Student: The target is a cell wall hydrolase from Eubacteriales: MRYELTAEERDTVERVVMAEAGGESYEGQVLVAQCILNAAEKLGQQPSEAVVTLRYAKGRPEPTQSVRDAVAAVFDRGETITDEPILYFYAPARTTSEWHESQIFVIEVGGHRFFAERSTQ

The starting binder is: SAEKIKKVRKAFMDYIEEYGDGANNSVLRAFLRALDRIEENDDLSEEEAEMLQKVKEQVRVYMEVRR

The two are predicted to dock like this:
């Protein structure tokens, strides 16, 4: 669903996506933005709060235009790479994660594997 | 009492923003107990009860999720 961001919320979401996926493709950046939107809806939190609750990276680097475009696609236009309710992701080149792999695997793009929440079933 | 629930929610969010991965599970469980006490001691509207359960879910998700 489309979500209307205030200017402050937009800046935060863009910087979080940059911190998590700045080196990823546009598609990978869209997927991270989808996770943030889905988390906000699940938790009943603003996106800036949901990223804290889900333990996203704390860095707030300046976003690239690609990242800004991905956030606008998801939050302003409701665009998706997948219609599955993805919530979690990790980078298998950086770590192993039995916790993530115990969730419902949906898609892998670039350096990230994306998952939906298993307990929702 | 929506105000009591909002105060616990704010305290929780302030805590995890400050401490991040250094957050103590004992403190996190204390937030859950504070919410339980509100639920036990106050007559909650349907809206207040829903709000309380959402805050409990936020605390539990934070404790469960691994990065």
């Amino acid at each position: 669903m489309r979500y209307e961001l205030t200017a402050e919320e937009r800046d935060t979401v863009e910087r979080v996506v940059m911190a998590e996926a700045g080196g990823e493709s546009y598609e990978g950046q869209v997927l991270v933005a989808q996770c943030i939107l889905n988390a906000a809806e699940k938790l009943g939190q603003q996106p800036s709060e949901a990223v804290v609750t889900l333990r996203y990276a704390k860095g707030r680097p300046e976003p690239t235009q690609s990242v800004r475009d991905a956030v606008a696609a998801v939050f302003d236009r409701g665009e998706t790479i997948t219609d599955e309710p993805i919530l979690y992701f990790y980078a298998p080149a950086r770590t192993t994660s039995e916790w993530h792999e115990s969730q419902i695997f949906v898609i892998e793009v670039g350096g990230h594997r994306f998952f939906a929440e298993r307990s929702t079933q | 009492s929506a105000e009591k629930i909002k105060k616990v929610r704010k305290a929780f969010m302030d805590y995890i923003e400050e401490y991040g991965d250094g957050a103590n599970n004992s403190v996190l469980r204390a937030f859950l107990r504070a919410l339980d006490r509100i639920e036990e001691n106050d007559d909650l509207s349907e809206e207040e009860a829903e709000m309380l359960q959402k805050v409990k879910e936020q605390v539990r998700v934070y404790m469960e999720v691994r990065r």

Tutor: All structures and binding outcomes here are computer predictions, not measurements.

Student: What would you expect from K54Q/Q58S/V61I in the binder's third helix? K54 hydrogen-bonds to the target's K42 backbone, Q58 to its Q45 and L43 backbone, and V61 touches its L43.

Tutor: Expect stronger binding, probably; this becomes the working design. Q54 keeps the backbone bond and adds contact with L43, while S58 keeps only the Q45 bond. I61 reaches the target's K42, L43 and L54. Its extra bulk may fill that greasy patch better, though the swaps share the credit.

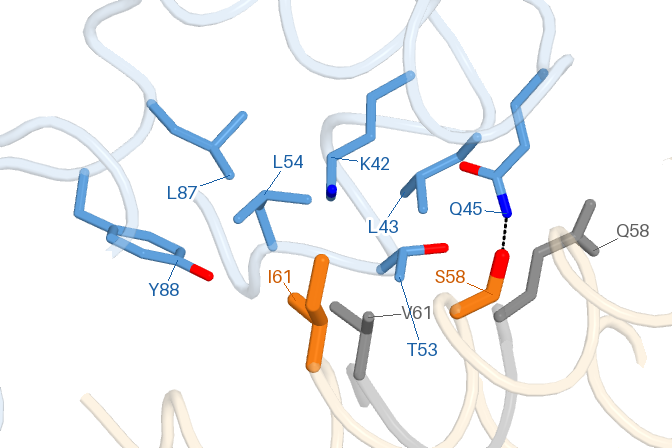
V61I and Q58S near the target's K42, L43, Q45 and L54, with old side chains gray, new ones orange and target residues blue. Dashes in these pictures mark polar contacts in a single prediction; some don't hold up in repeat predictions, and the text doesn't count them.

Student: E57 forms a salt bridge with the target's K42 but also lies near its E117. Does E57D gain or lose affinity?

Tutor: It gains predicted affinity, so we keep it. The shorter aspartate holds the bridge while withdrawing from E117, probably easing repulsion between negative charges.

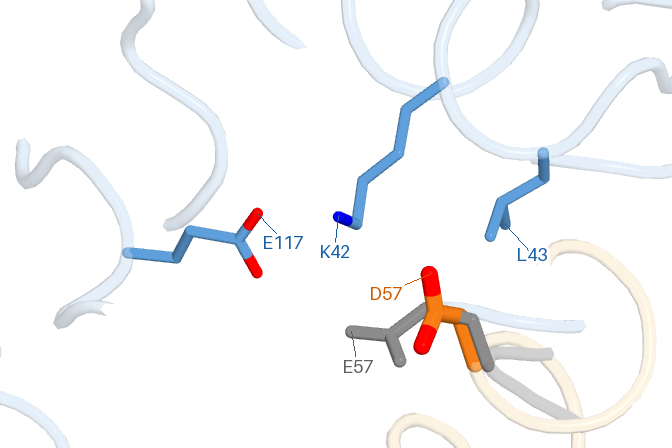
E57D beside the target's K42, L43 and E117.

Student: Is binding lost with Q54T/S58P/R60K? Q54 and S58 bond to the target's K42 and Q45; R60 has no steady partner.

Tutor: Yes, predicted binding declines sharply, and no reliable complex emerges. Proline may disrupt the third helix, though it isn't tested alone.

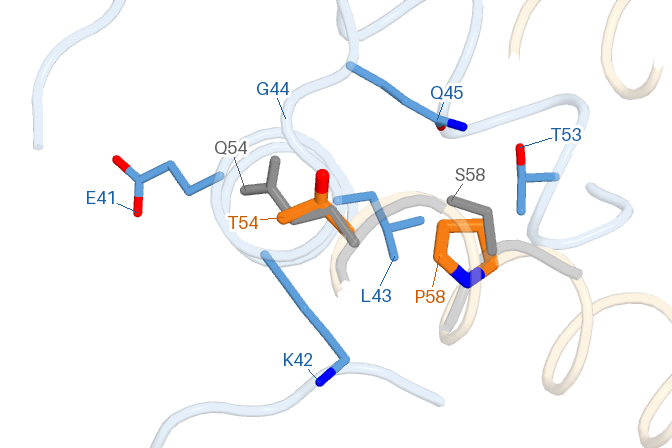
S58P and Q54T overlaid on the earlier pose, near the target's K42, L43 and Q45.

Student: Can I order D57A/Y62F/E64A without worrying about binding? D57 pairs with the target's K42, Y62 lies against its T53 and R55, and E64 against its W99.

Tutor: No, predicted binding drops steeply, leaving the pose uncertain. Losing the salt bridge or the tyrosine hydroxyl could be responsible.

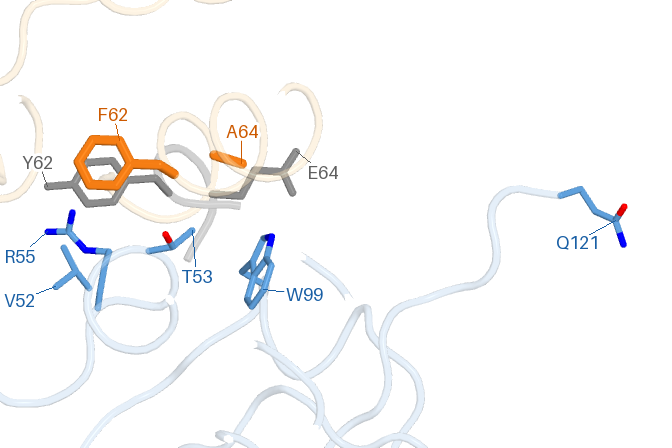
Y62F and E64A near the target's T53, R55 and W99.

Student: Is binding enhanced by I16Q/Y62F/E64K? I16, in the first helix, touches the target's V52; Y62 and E64 sit as before.

Tutor: No, it's greatly diminished in the prediction. Yet all three keep their partners, and Q16 adds a hydrogen bond to the target's T53. The binder's R9 loses a bond to the target's L43 backbone, but contacts hardly explain so large a fall.

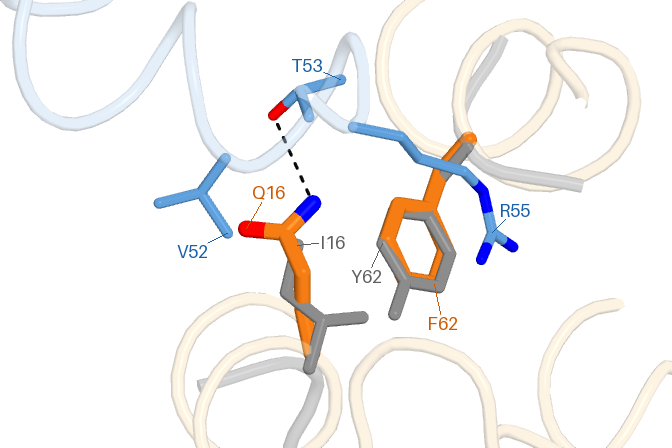
Y62F and I16Q beside the target's V52, T53 and R55.

Student: What would you expect from R60N, given that R60 has no lasting target contact?

Tutor: Expect roughly unchanged binding. N60 finds no partner either, so this position seems to contribute little. The working design keeps R60.

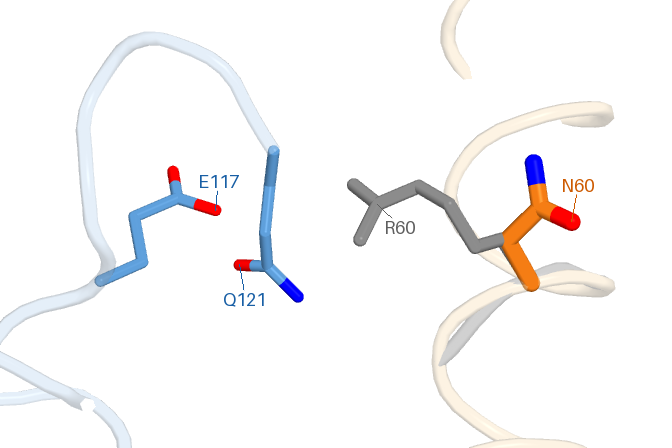
R60N with the target's E117 and Q121.

Student: Does D57Q/Y62L/E64Y gain or lose affinity? The old residues meet the target's K42, its T53 and R55, and its W99, respectively.

Tutor: It loses much of its predicted affinity, with no trustworthy pose. Glutamine cannot form the salt bridge and leucine lacks tyrosine's flat ring; either might matter.

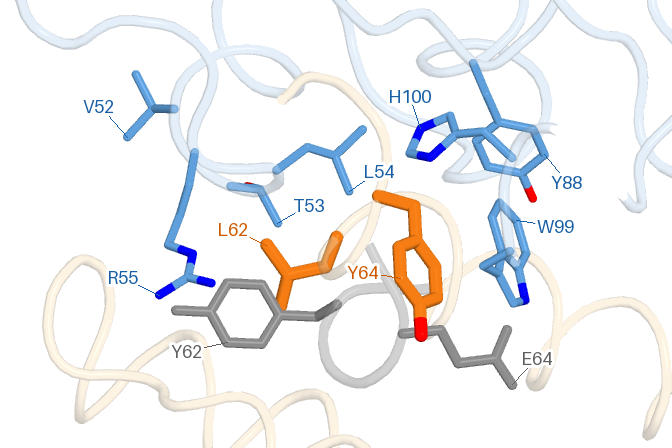
Y62L and E64Y near the target's T53, R55 and W99.

Student: Is binding lost with I16H alone, at the contact with the target's V52?

Tutor: Yes, predicted binding collapses, and the binder's placement becomes unclear. Valine offers a nonpolar surface, which likely suits isoleucine better than a polar ring. That may also bear on I16Q.

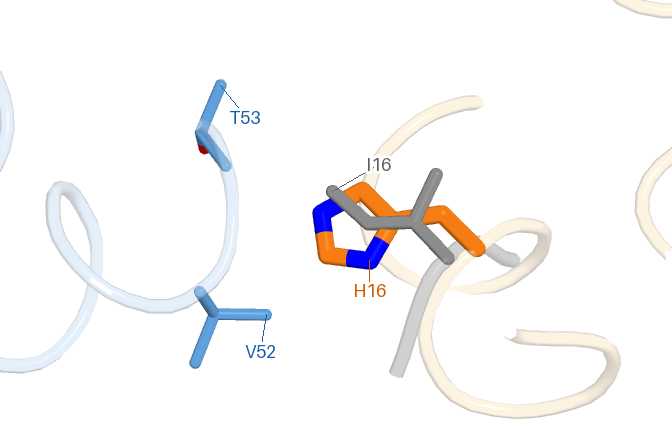
I16H beside the target's V52 and T53.

Student: Can I safely order R9P? R9, in the first helix, hydrogen-bonds to the target's backbone at L43 and G44.

Tutor: No, binding likely drops a long way, with no dependable complex. Proline cannot donate those bonds and may also kink the helix.

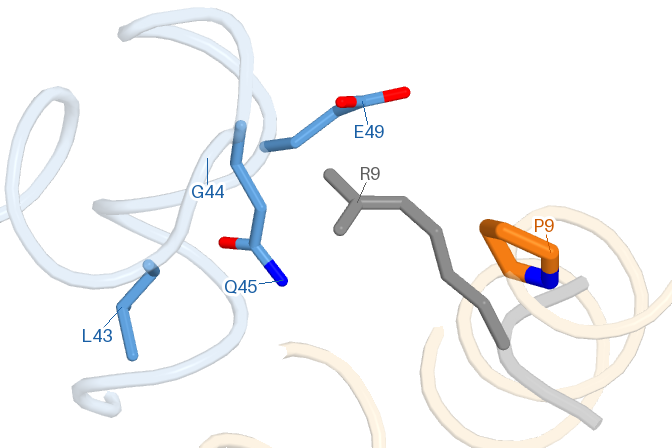
R9P near the target's L43, G44 and E49.

Student: Is binding enhanced by E64A/R66P/R67K at the binder's tail? E64 touches the target's W99, R66 grazes its H100, and R67 rests on its R55 and F89.

Tutor: Yes, it's predicted to be enhanced, making this the working design. A64 still touches W99, P66 nestles against W99 and H100, and the binder's V65 gains contact with R55, while K67 has no steady partner. Here proline sits in a loop, where it may stiffen the tail against aromatic rings, though no swap is isolated.

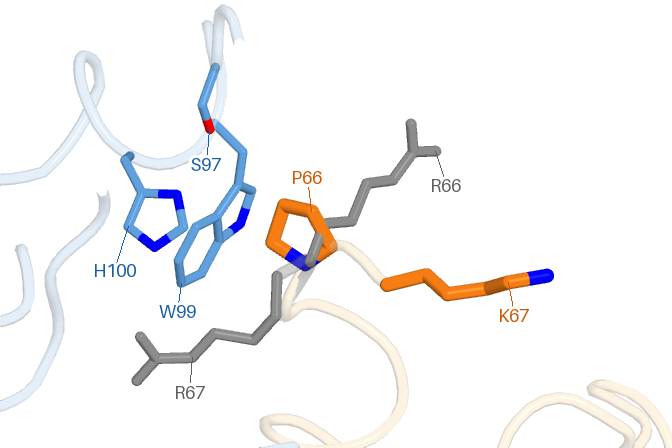
R67K and R66P near the target's W99 and H100, with the old binder overlaid on the new pose.

Student: What would you expect from R9L/M13T/A64G? R9 now just brushes the target's G44, M13 lies against its E49, and A64 against its W99.

Tutor: Expect far weaker binding, with no settled pose. Threonine may not reach as methionine does, and glycine removes the methyl group and tends to loosen helices.

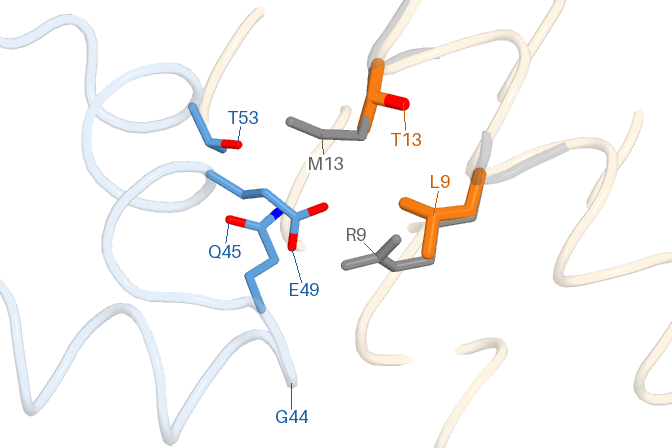
M13T and R9L overlaid on the earlier pose, near the target's G44 and E49.

Student: Does I16M/I61L/V65F gain or lose affinity? I16 touches the target's V52, I61 its K42 and L54, and V65 its L54, R55, Y88 and W99.

Tutor: It loses heavily in the prediction, and the complex is unresolved. All three stay hydrophobic, so shape probably matters; phenylalanine might overcrowd its pocket.

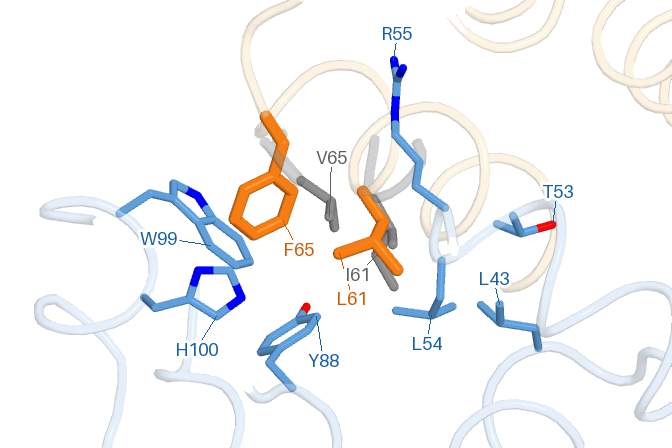
V65F and I61L overlaid on the earlier pose, near the target's L54, Y88 and W99.

Student: Is binding lost with I16T/Q54W/Y62S? I16 meets the target's V52, Q54 its K42 and L43, and Y62 its T53 and R55.

Tutor: Yes, computed binding plunges, without a credible pose. Threonine and serine offer less surface, while tryptophan may be too bulky for glutamine's place.

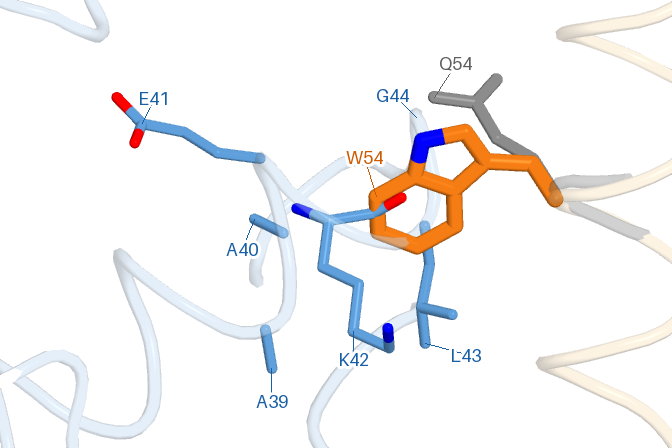
Q54W overlaid on the earlier pose, near the target's K42 and L43.

Student: Can I order I16K/G20A/D57E without losing binding? I16 touches the target's V52, the loop residue G20 skims its R55 and K58, and D57 pairs with its K42.

Tutor: No, predicted binding falls greatly, although K16 gains a salt bridge to the target's E49 and a hydrogen bond to its T53. The binder's D21 loses its bridge to R55, S58 loses its bond to Q45, and E57 again approaches the target's E117. Those costs plausibly outweigh the gains.

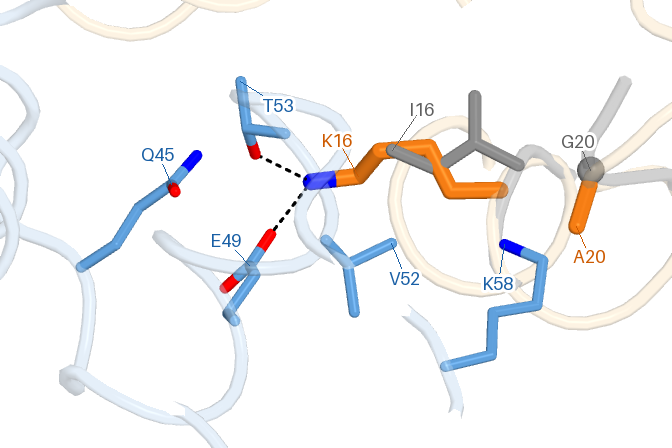
I16K and G20A near the target's E49, V52, T53 and K58.

Student: Is binding enhanced by E17D/D21Q/Y62R? E17 hardly reaches the target's V52, D21 forms a salt bridge with its R55, and Y62 lies against R55 and bonds to it through the backbone.

Tutor: No, predicted binding is severely diminished, and the pose is doubtful. Removing a negative partner of R55 while placing another positive charge beside it is a likely cause.

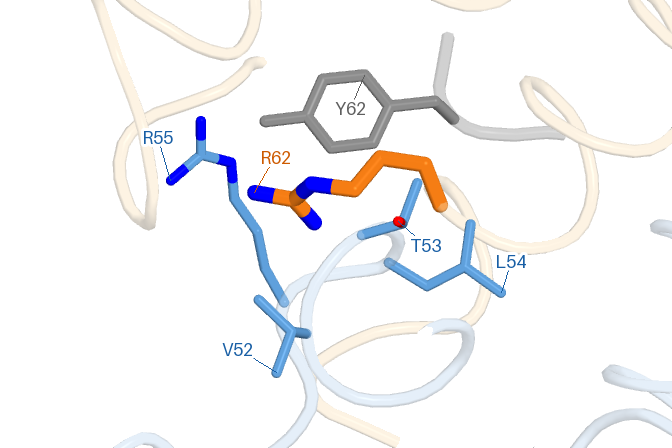
Y62R beside the target's T53 and R55.

Student: What would you expect from V65L, in the pocket formed by the target's L54, R55, Y88 and W99?

Tutor: Expect about the same binding. Leucine keeps those neighbors, and the binder's A64 gains a backbone hydrogen bond to W99. The pocket seems to accept either side chain, and V65 stays.

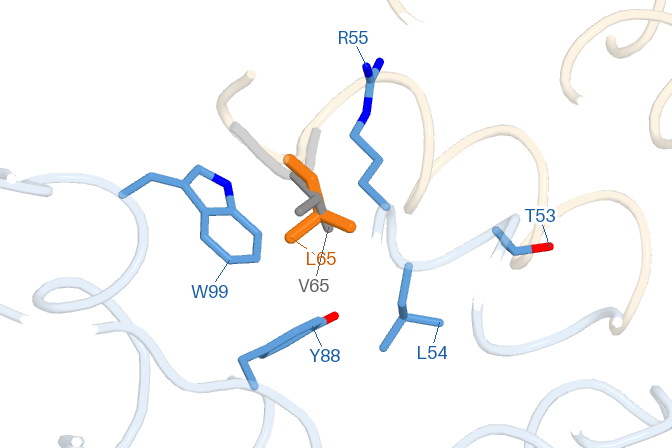
V65L among the target's L54, R55, Y88 and W99.

Student: Which design is best overall?

Tutor: The one carrying K54Q/E57D/Q58S/V61I/E64A/R66P/R67K, predicted to bind far better than the start: SAEKIKKVRKAFMDYIEEYGDGANNSVLRAFLRALDRIEENDDLSEEEAEMLQQVKDSVRIYMAVPK

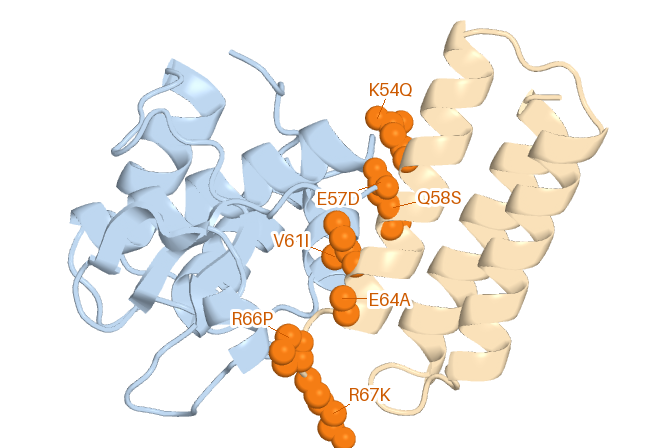
The final complex, with the target pale blue, the binder pale orange and side chains changed from the start as orange spheres.

Student: What does this target want from a binder?

Tutor: The predictions favor nonpolar contacts: I16 on the target's V52, I61 by its L54, valine or leucine at 65 in its Y88 and W99 pocket, and A64 and P66 against its W99. M13 and Y62 lie along its E49, T53 and R55. Around these, they favor D57 pairing with the target's K42 while clearing its E117, D21 pairing with its R55, and Q54 and S58 hydrogen-bonding to its K42 backbone and Q45.

They disfavor polar residues at 16, proline within the helices, and replacing Y62. Much of that evidence comes from combined swaps, so the clearest single lessons are to keep isoleucine at 16, avoid proline at 9, and choose aspartate over glutamate at 57.